# Minibinder substitutions against an archaeal TrmB-domain protein

A leucine on one of the target's strands lay at the centre of the binding site, between nonpolar neighbours and a rim of charged side chains. The target was a transcription regulator TrmB N-terminal domain-containing protein from a Thermoproteota archaeon, possibly shown here as a single domain. All structures and binding effects below were computed and would need to be confirmed by experiment.

Target sequence: MNLPKTLSEKLFASIEEILKLPKSAIYILQVLSKEKEATIEKLMELANISRRTAHECLKKMRDYGLVKRKASEIEGRLRYVYFLAPLPEIIEVLRKTLQRKLKNLEELQKRLGDEQNE

Starting binder, 81 residues: SSEEADRMVRETSLAGLRATSKEEARFYMALFQEIYARYPAAANGEATEEERRLFGGEPSPETQRLFLEAFRRVKALIDAQ

The two are predicted to dock like this:
Amino acid sequence: MNLPKTLSEKLFASIEEILKLPKSAIYILQVLSKEKEATIEKLMELANISRRTAHECLKKMRDYGLVKRKASEIEGRLRYVYFLAPLPEIIEVLRKTLQRKLKNLEELQKRLGDEQNE
Amino acid sequence: SSEEADRMVRETSLAGLRATSKEEARFYMALFQEIYARYPAAANGEATEEERRLFGGEPSPETQRLFLEAFRRVKALIDAQ
Repeated sequence: MNLPKTLSEKLFASIEEILKLPKSAIYILQVLSKEKEATIEKLMELANISRRTAHECLKKMRDYGLVKRKASEIEGRLRYVYFLAPLPEIIEVLRKTLQRKLKNLEELQKRLGDEQNE
Repeated sequence: SSEEADRMVRETSLAGLRATSKEEARFYMALFQEIYARYPAAANGEATEEERRLFGGEPSPETQRLFLEAFRRVKALIDAQ
């Protein structure tokens, strides 16, 4: 049973819009939605991006909590494989980001009201 | 020092090799993930300059082989039916 493509596209559009992620990061998320897990080399290949770009995007997405990694043994060596955070965790990241933006707007509203009463 | 970090990794690896249940194996796998996060190249025998500084020297080849062996066994226990 596959998730509808439209649902995946809607989720990634929301992530891009709310978090202002670069397009390369969205390409990585799209690859990980199709591959259960991937090394950085696989992501570079499938998303057609440089190692530097992949590394920067993966770090940013891990810092946000969108992507996780774990050491796995591949051909006798330990390497990181990357995978999507569980959907509830991704939604929570988006929810918290919107909540923070709302709080910032409410603080601006308060300061503008204070300025007018002077 | 390198002796203290090397001993910690070796002792953790030996403890993981004694694991007999999936619950124990998951516990040691979590510790192994933390070790790898701190010393990724050293865990593969290829310590970077930064890792040598943090580790306090070159990691022992015996400790590295033991770590990988422990990692494999613990993973096999987790994956067992």

The binder met this leucine, Leu78, and the surrounding target residues mainly through its second and fourth helices. Each candidate was made from the best design so far, called the parent, and compared with it. Substituted positions always belong to the binder.

## 1. Tyr36Arg, Ala37Ile and Leu68Met

In helix 2, Tyr36 packed against the target's Ala71, Leu78 and Tyr80 and hydrogen-bonded to the Leu78 backbone, while Ala37 grazed Tyr80. Leu68, in helix 4, rested on the target's Glu73 and Leu78. The candidate underperformed by a wide margin in silico and could not be placed reliably on the target. A charged arginine probably suited the nonpolar patch poorly, although the three effects could not be separated.

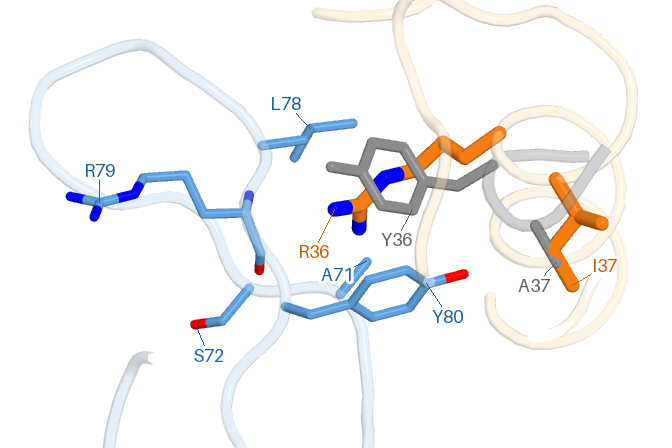
Tyr36Arg and Ala37Ile laid onto the parent's pose near target Ala71, Leu78 and Tyr80, with old side chains in gray, new ones in orange and target residues in blue. The close-ups each come from a single predicted structure, whose polar contacts are dashed; the description keeps to bonds found in a majority of the models.

## 2. Ala43Glu, Asn44Tyr and Glu46Asp

Ala43, in helix 2, brushed the target's Leu78. Asn44 packed on Arg77 and Leu78 and hydrogen-bonded to the Leu78 backbone, and the loop residue Glu46 formed a salt bridge with Arg77. In silico, the candidate matched the parent, which was retained. Tyr44 now lay against the target's His55, Glu43 made only glancing contacts, and Asp46 had no steady partner. The new contacts may have offset the lost ones.

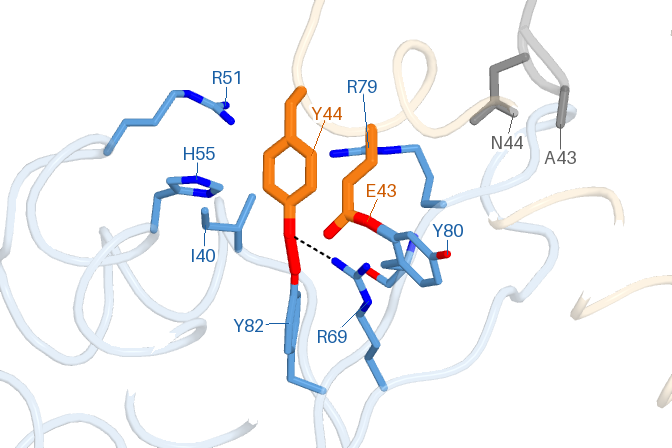
Asn44Tyr and Ala43Glu near target His55, Arg69 and Tyr80, with the parent laid onto the candidate's pose.

## 3. Pro40Met

Pro40, in helix 2, had no steady contact with the target. The methionine candidate outperformed the parent in silico and replaced it. Met40 packed on the target's Tyr80, probably because a long, flexible, nonpolar side chain could reach and fit against the aromatic ring. Removing proline may also have favored the helix.

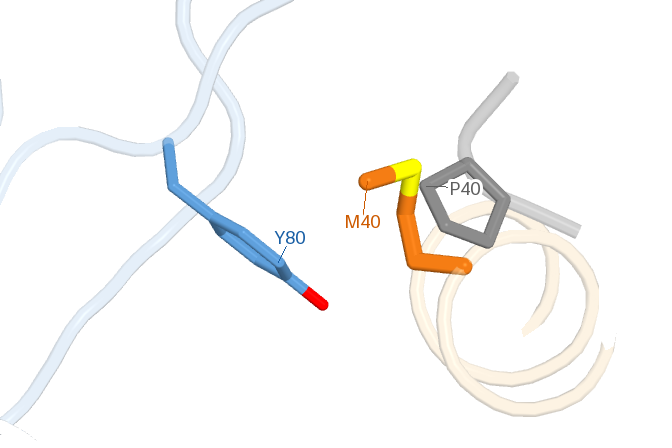
Pro40Met beside target Tyr80.

## 4. Ala37Pro, Met40Lys and Phe71Leu

Ala37 lightly touched the target's Tyr80, and Met40 packed against it. The binder's Phe71, in helix 4, covered the target's Ala71, Ser72 and Leu78. This combination badly underperformed in silico, with no dependable pose. Proline could have distorted helix 2, lysine brought charge to a nonpolar contact, and leucine offered less surface than phenylalanine. Any of these might have contributed.

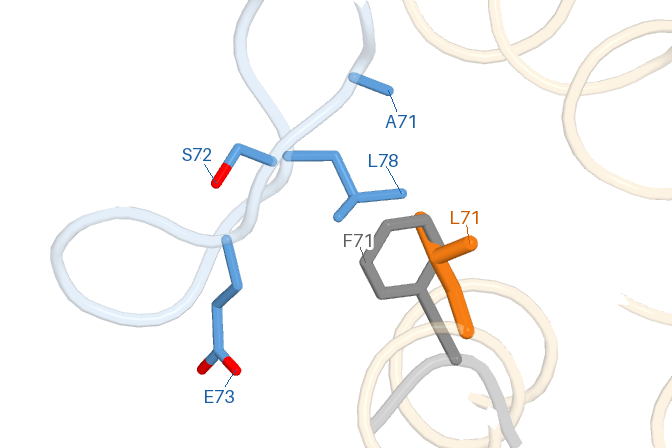
Phe71Leu laid onto the parent's pose near target Ala71, Ser72 and Leu78.

## 5. Tyr36Lys

Tyr36 spanned the target's Ala71, Leu78 and Tyr80 and held a hydrogen bond to the Leu78 backbone. With lysine there, the candidate underperformed severely in silico. The binder adopted a different pose, in which Lys36 made no steady target contact. A narrow, charged side chain apparently could not replace the ring on this nonpolar surface.

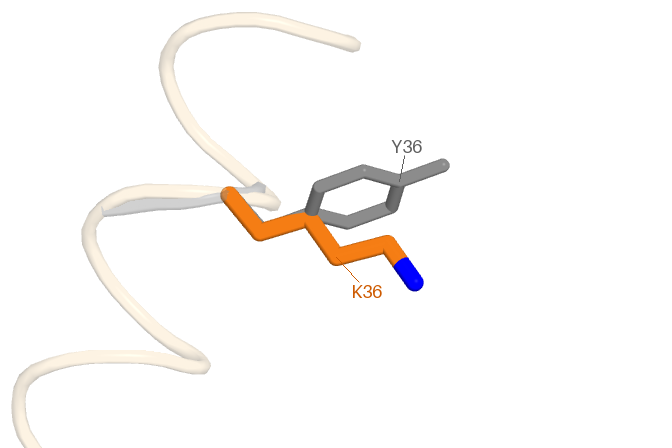
Tyr36Lys with the parent laid onto the candidate's pose, where no target residue is near enough to be drawn.

## 6. Gln33Pro, Phe67Glu and Leu68Met

Gln33, in helix 2, packed on the target's Ala71 and hydrogen-bonded to its backbone. In helix 4, Phe67 touched the target's Leu78, and Leu68 touched both Leu78 and Glu73. The candidate greatly underperformed in silico, and its placement was uncertain. Proline lacks glutamine's hydrogen-bonding side chain and glutamate is a poor partner for leucine, but neither was tested alone.

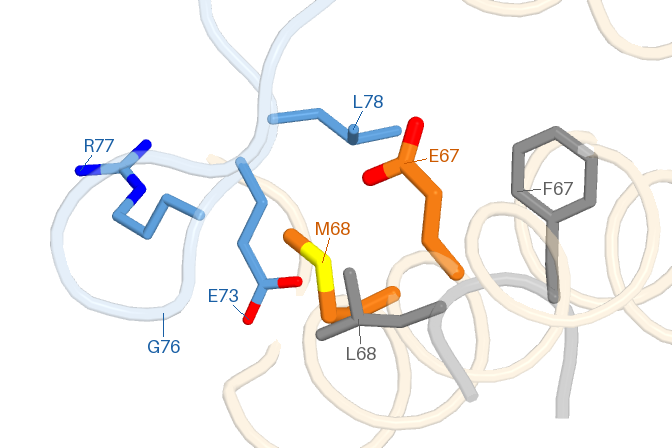
Leu68Met and Phe67Glu near target Glu73, Arg77 and Leu78.

## 7. Gln33Arg, Met40Lys and Arg72Trp

Gln33 bonded to the backbone of the target's Ala71, Met40 lay on Tyr80, and Arg72, in helix 4, packed against Glu73 and formed a salt bridge with it. Replacing all three gave a candidate that underperformed heavily in silico and had no convincing pose. Tryptophan cannot form that salt bridge, and the two new positive charges may have been unwelcome beside a lysine- and arginine-rich strand.

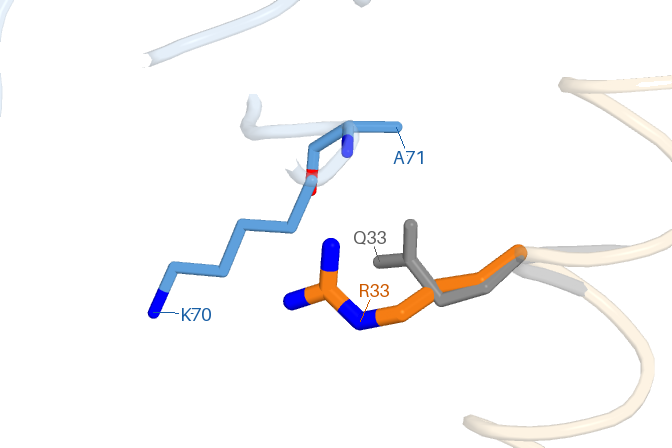
Gln33Arg laid onto the parent's pose beside target Lys70 and Ala71.

## 8. Tyr36Phe

This substitution removed only the hydroxyl from Tyr36, which packed on the target's Ala71, Leu78 and Tyr80 and hydrogen-bonded to the Leu78 backbone. The candidate performed on a par with the parent in silico and was not kept. Phe36 lost the hydrogen bond but preserved the packing and also touched Arg79. The ring therefore seemed to matter more than the hydroxyl.

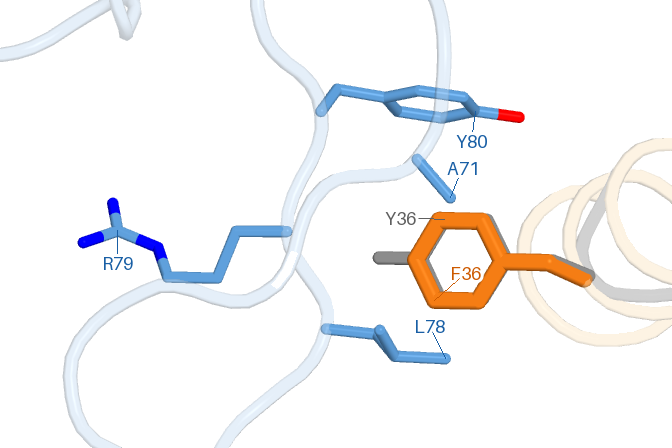
Tyr36Phe among target Ala71, Leu78, Arg79 and Tyr80.

## 9. Ala42Val

Ala42, in helix 2, had no steady partner on the target. Valine left performance essentially unchanged in silico, and the parent stayed. Val42 also made no steady contact, which probably explains the tolerance. Elsewhere, the binder's Phe71 lost its contact with the target's Ser72 at no evident cost.

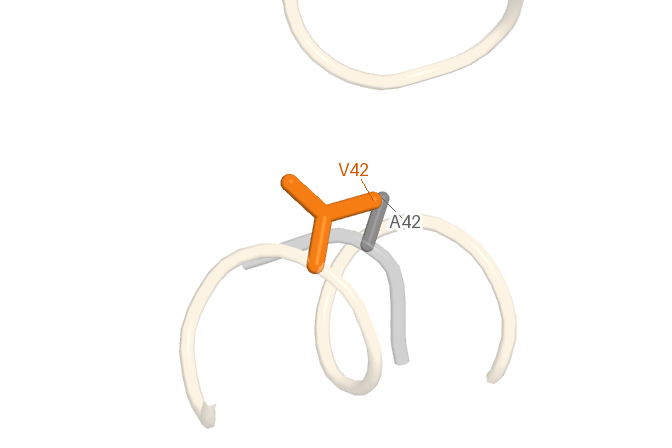
Ala42Val, with no target residue near enough to be drawn.

## 10. Tyr36Phe, Ala42Val and Asn44Glu

Tyr36 still packed on the target's Ala71, Leu78 and Tyr80 and bonded to the Leu78 backbone. Neither Ala42 nor, in this parent, Asn44 made a steady target contact. The candidate outperformed the parent in silico, and all three substitutions were carried forward.

Phe36 packed as in candidate 8, Val42 remained without a partner, and Glu44 formed a salt bridge with the target's Arg69. Because the first two substitutions had each been neutral alone, this charge pair was the likeliest source of the gain. Asn44Glu was never tested by itself, however, so a joint effect remained possible.

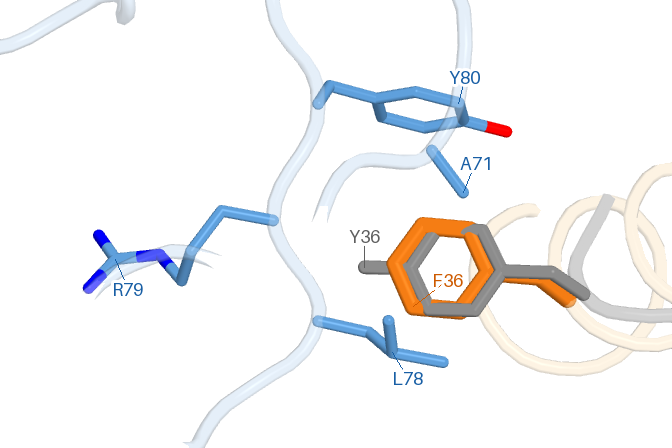
Tyr36Phe against target Ala71, Leu78, Arg79 and Tyr80.

## 11. Met40Leu

Met40 packed on the target's Tyr80, and leucine offered another nonpolar side chain of similar size. In silico, the candidate underperformed by a large margin. Leu40 still touched Tyr80, so the contacts did not explain the drop. Its shorter, branched shape may have fitted less well than the flexible methionine.

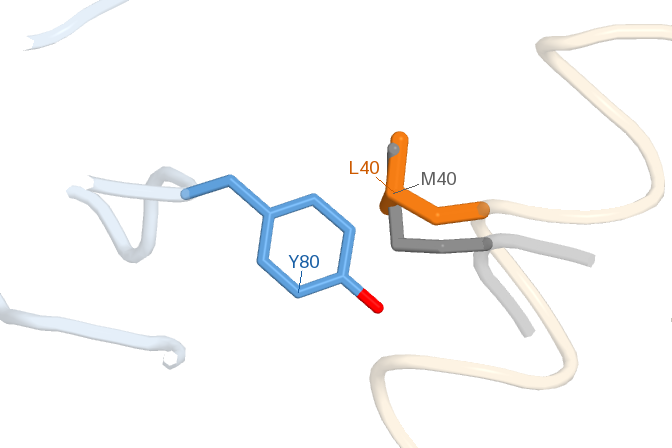
Met40Leu beside target Tyr80.

## 12. Gln33Asp, Ala37Ile and Arg72Lys

Gln33 hydrogen-bonded to the backbone of the target's Ala71, Ala37 skimmed Tyr80, and Arg72 paired with Glu73. The resulting candidate underperformed sharply in silico and did not settle into a reliable pose. Lysine preserved the positive charge, but aspartate is shorter than glutamine and lacks its hydrogen-bond donor, while isoleucine may have crowded Tyr80. Their separate effects remained unknown.

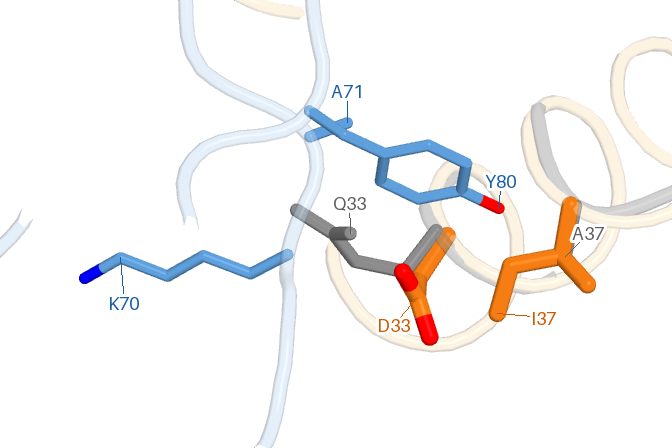
Gln33Asp and Ala37Ile laid onto the parent's pose near target Lys70, Ala71 and Tyr80.

## 13. Gln33Glu, Phe36Lys and Phe71Pro

All three original residues touched the target's Ala71, with Gln33 bonding to its backbone. Phe36 also covered Leu78, Arg79 and Tyr80, and Phe71 covered Ser72 and Leu78. The candidate drastically underperformed in silico, and no trustworthy pose emerged. Lysine at position 36 had already been damaging alone in an earlier parent. Here a second ring was also lost, to a proline likely to disturb helix 4.

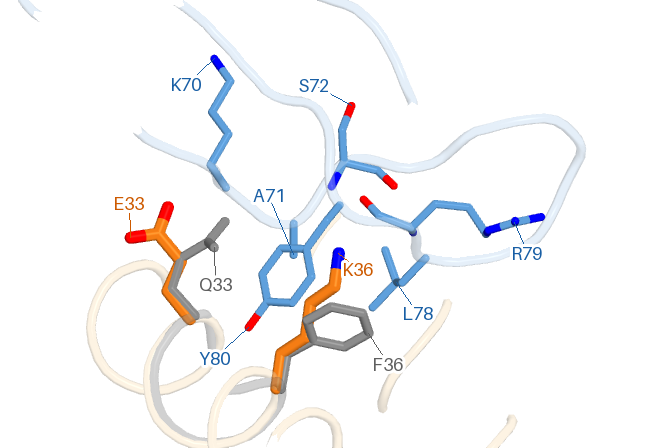
Phe36Lys and Gln33Glu laid onto the parent's pose near target Ala71, Leu78 and Tyr80.

## 14. Gln33Glu, Phe36Met and Leu68His

Gln33 held the backbone of the target's Ala71, Phe36 lay across Ala71 and Leu78 to Tyr80, and Leu68 packed on Glu73 and Leu78. Together, the substitutions caused the candidate to underperform greatly in silico, leaving its position on the target unresolved. The loss of an amide donor, a flat ring and a nonpolar contact could each have played a part.

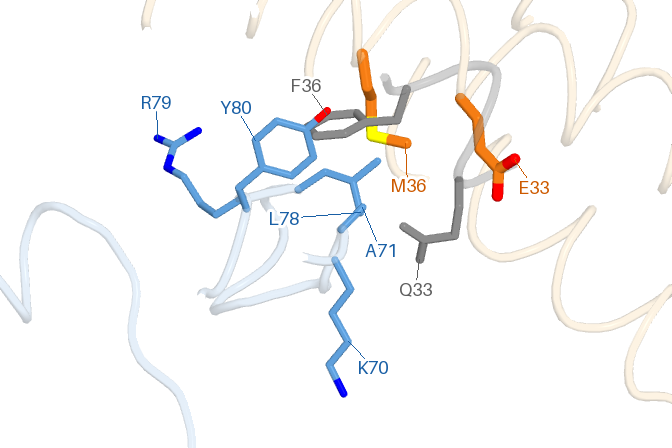
Phe36Met and Gln33Glu near target Lys70, Ala71, Leu78 and Tyr80.

## 15. Phe71Leu

The binder's Phe71 bridged the target's Ala71, Ser72 and Leu78. Tested alone, leucine made the candidate underperform severely in silico. Leu71 retained only the Leu78 contact, suggesting that the breadth of the ring was needed to reach both strands. This substitution may also account for much of the loss in candidate 4.

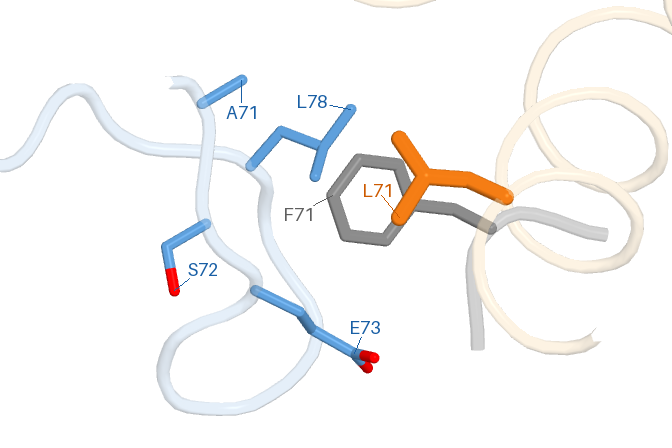
Phe71Leu near target Ala71, Ser72 and Leu78.

## 16. Arg72His

Arg72 packed along the target's Glu73 and formed a salt bridge with it. The histidine candidate underperformed in silico. His72 hydrogen-bonded to Glu73, but the packing and salt bridge were gone. A shorter, mostly uncharged side chain was probably a poorer match for the carboxylate.

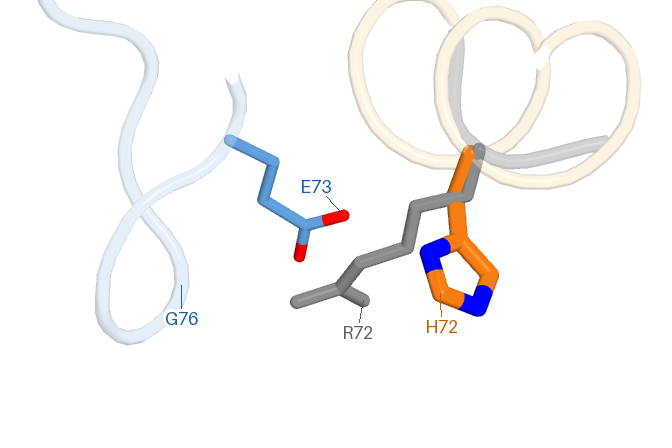
Arg72His near target Glu73 and Gly76.

## 17. Phe36Leu, Glu46Ser and Phe67Tyr

Phe36 packed on the target's Ala71, Leu78, Arg79 and Tyr80, and Phe67 on Leu78. In this parent, the loop residue Glu46 only brushed the target's Lys59. The candidate underperformed by a wide margin in silico and yielded no credible pose. Losing the ring at position 36 was a plausible cause, though the added hydroxyl at 67 and the loop change could not be excluded.

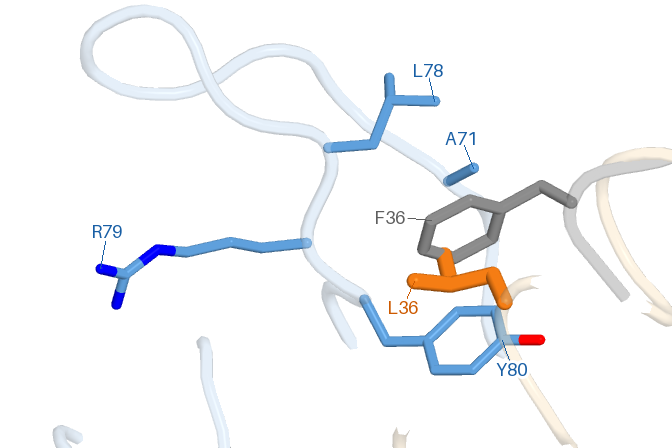
Phe36Leu near target Ala71, Leu78, Arg79 and Tyr80.

## 18. Leu68Tyr

Leu68 packed between the target's Glu73 and Leu78. With the larger tyrosine, the candidate underperformed in silico. Tyr68 kept the Leu78 contact, gained Arg77 and hydrogen-bonded to the Leu78 backbone, but no longer touched Glu73. The new interactions apparently did not make up for the original fit against Glu73.

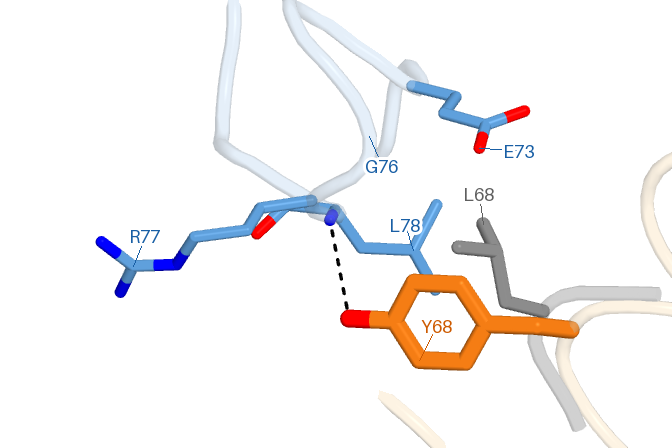
Leu68Tyr near target Glu73, Arg77 and Leu78.

## 19. Phe36Ile

Phe36 covered the target's Ala71, Leu78, Arg79 and Tyr80. Isoleucine, also nonpolar but smaller and branched, gave a candidate that underperformed in silico. Ile36 reached only Ala71, and the binder's Phe71 lost its own contact with that target residue. Nonpolar character alone seemed insufficient here, and the ring may also have helped position the neighbouring contacts.

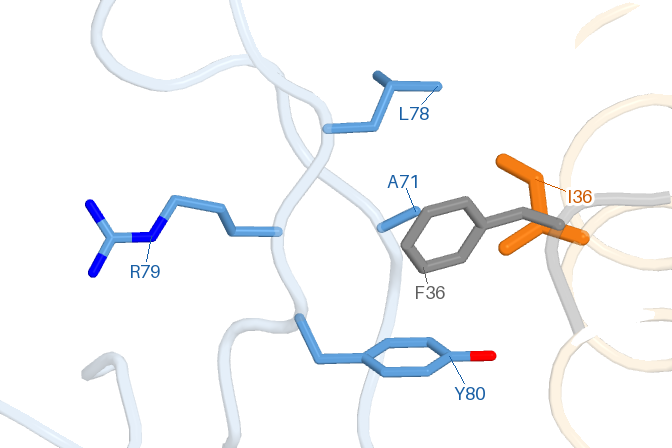
Phe36Ile near target Ala71, Leu78, Arg79 and Tyr80.

## The best design and what the predictions favor

Candidate 10 was the best design overall, carrying Tyr36Phe, Pro40Met, Ala42Val and Asn44Glu. It far outperformed the starting binder in silico, and its interface was predicted with confidence.

Final binder: SSEEADRMVRETSLAGLRATSKEEARFYMALFQEIFARYMAVAEGEATEEERRLFGGEPSPETQRLFLEAFRRVKALIDAQ

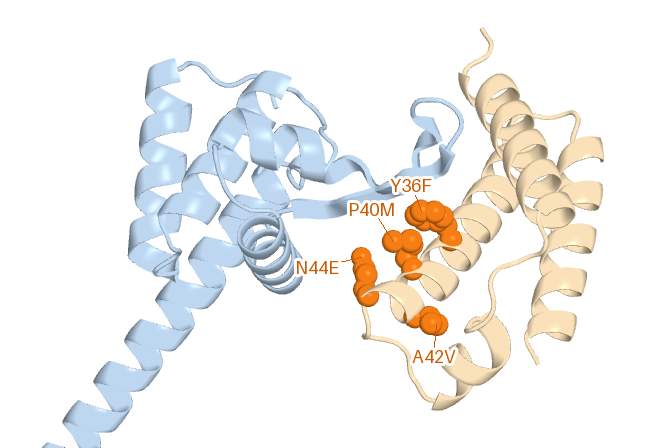
The whole final complex, with the target in pale blue, the binder in pale orange and side chains that differ from the start as orange spheres.

The predictions favored a nonpolar cover over the target's Ala71, Leu78 and Tyr80, built on aromatic rings at binder positions 36 and 71. Phenylalanine or tyrosine served at 36, and phenylalanine at 71. Methionine at 40 extended the packing onto Tyr80, and leucine was preferred to tyrosine at 68. Phe67 and the backbone-bonding Gln33 completed this surface, although neither was varied alone.

At the rim, the predictions favored complementary charges: arginine at binder position 72 for the target's Glu73 and, less certainly, glutamate at 44 for its Arg69. Position 42 accepted alanine or valine. The changes to avoid were charge in the nonpolar centre, smaller aliphatic residues in place of the two rings, leucine at 40 and probably proline within the contacting helices. Backbone hydrogen bonds to Leu78 appeared dispensable, and gaining one did not compensate for altered packing.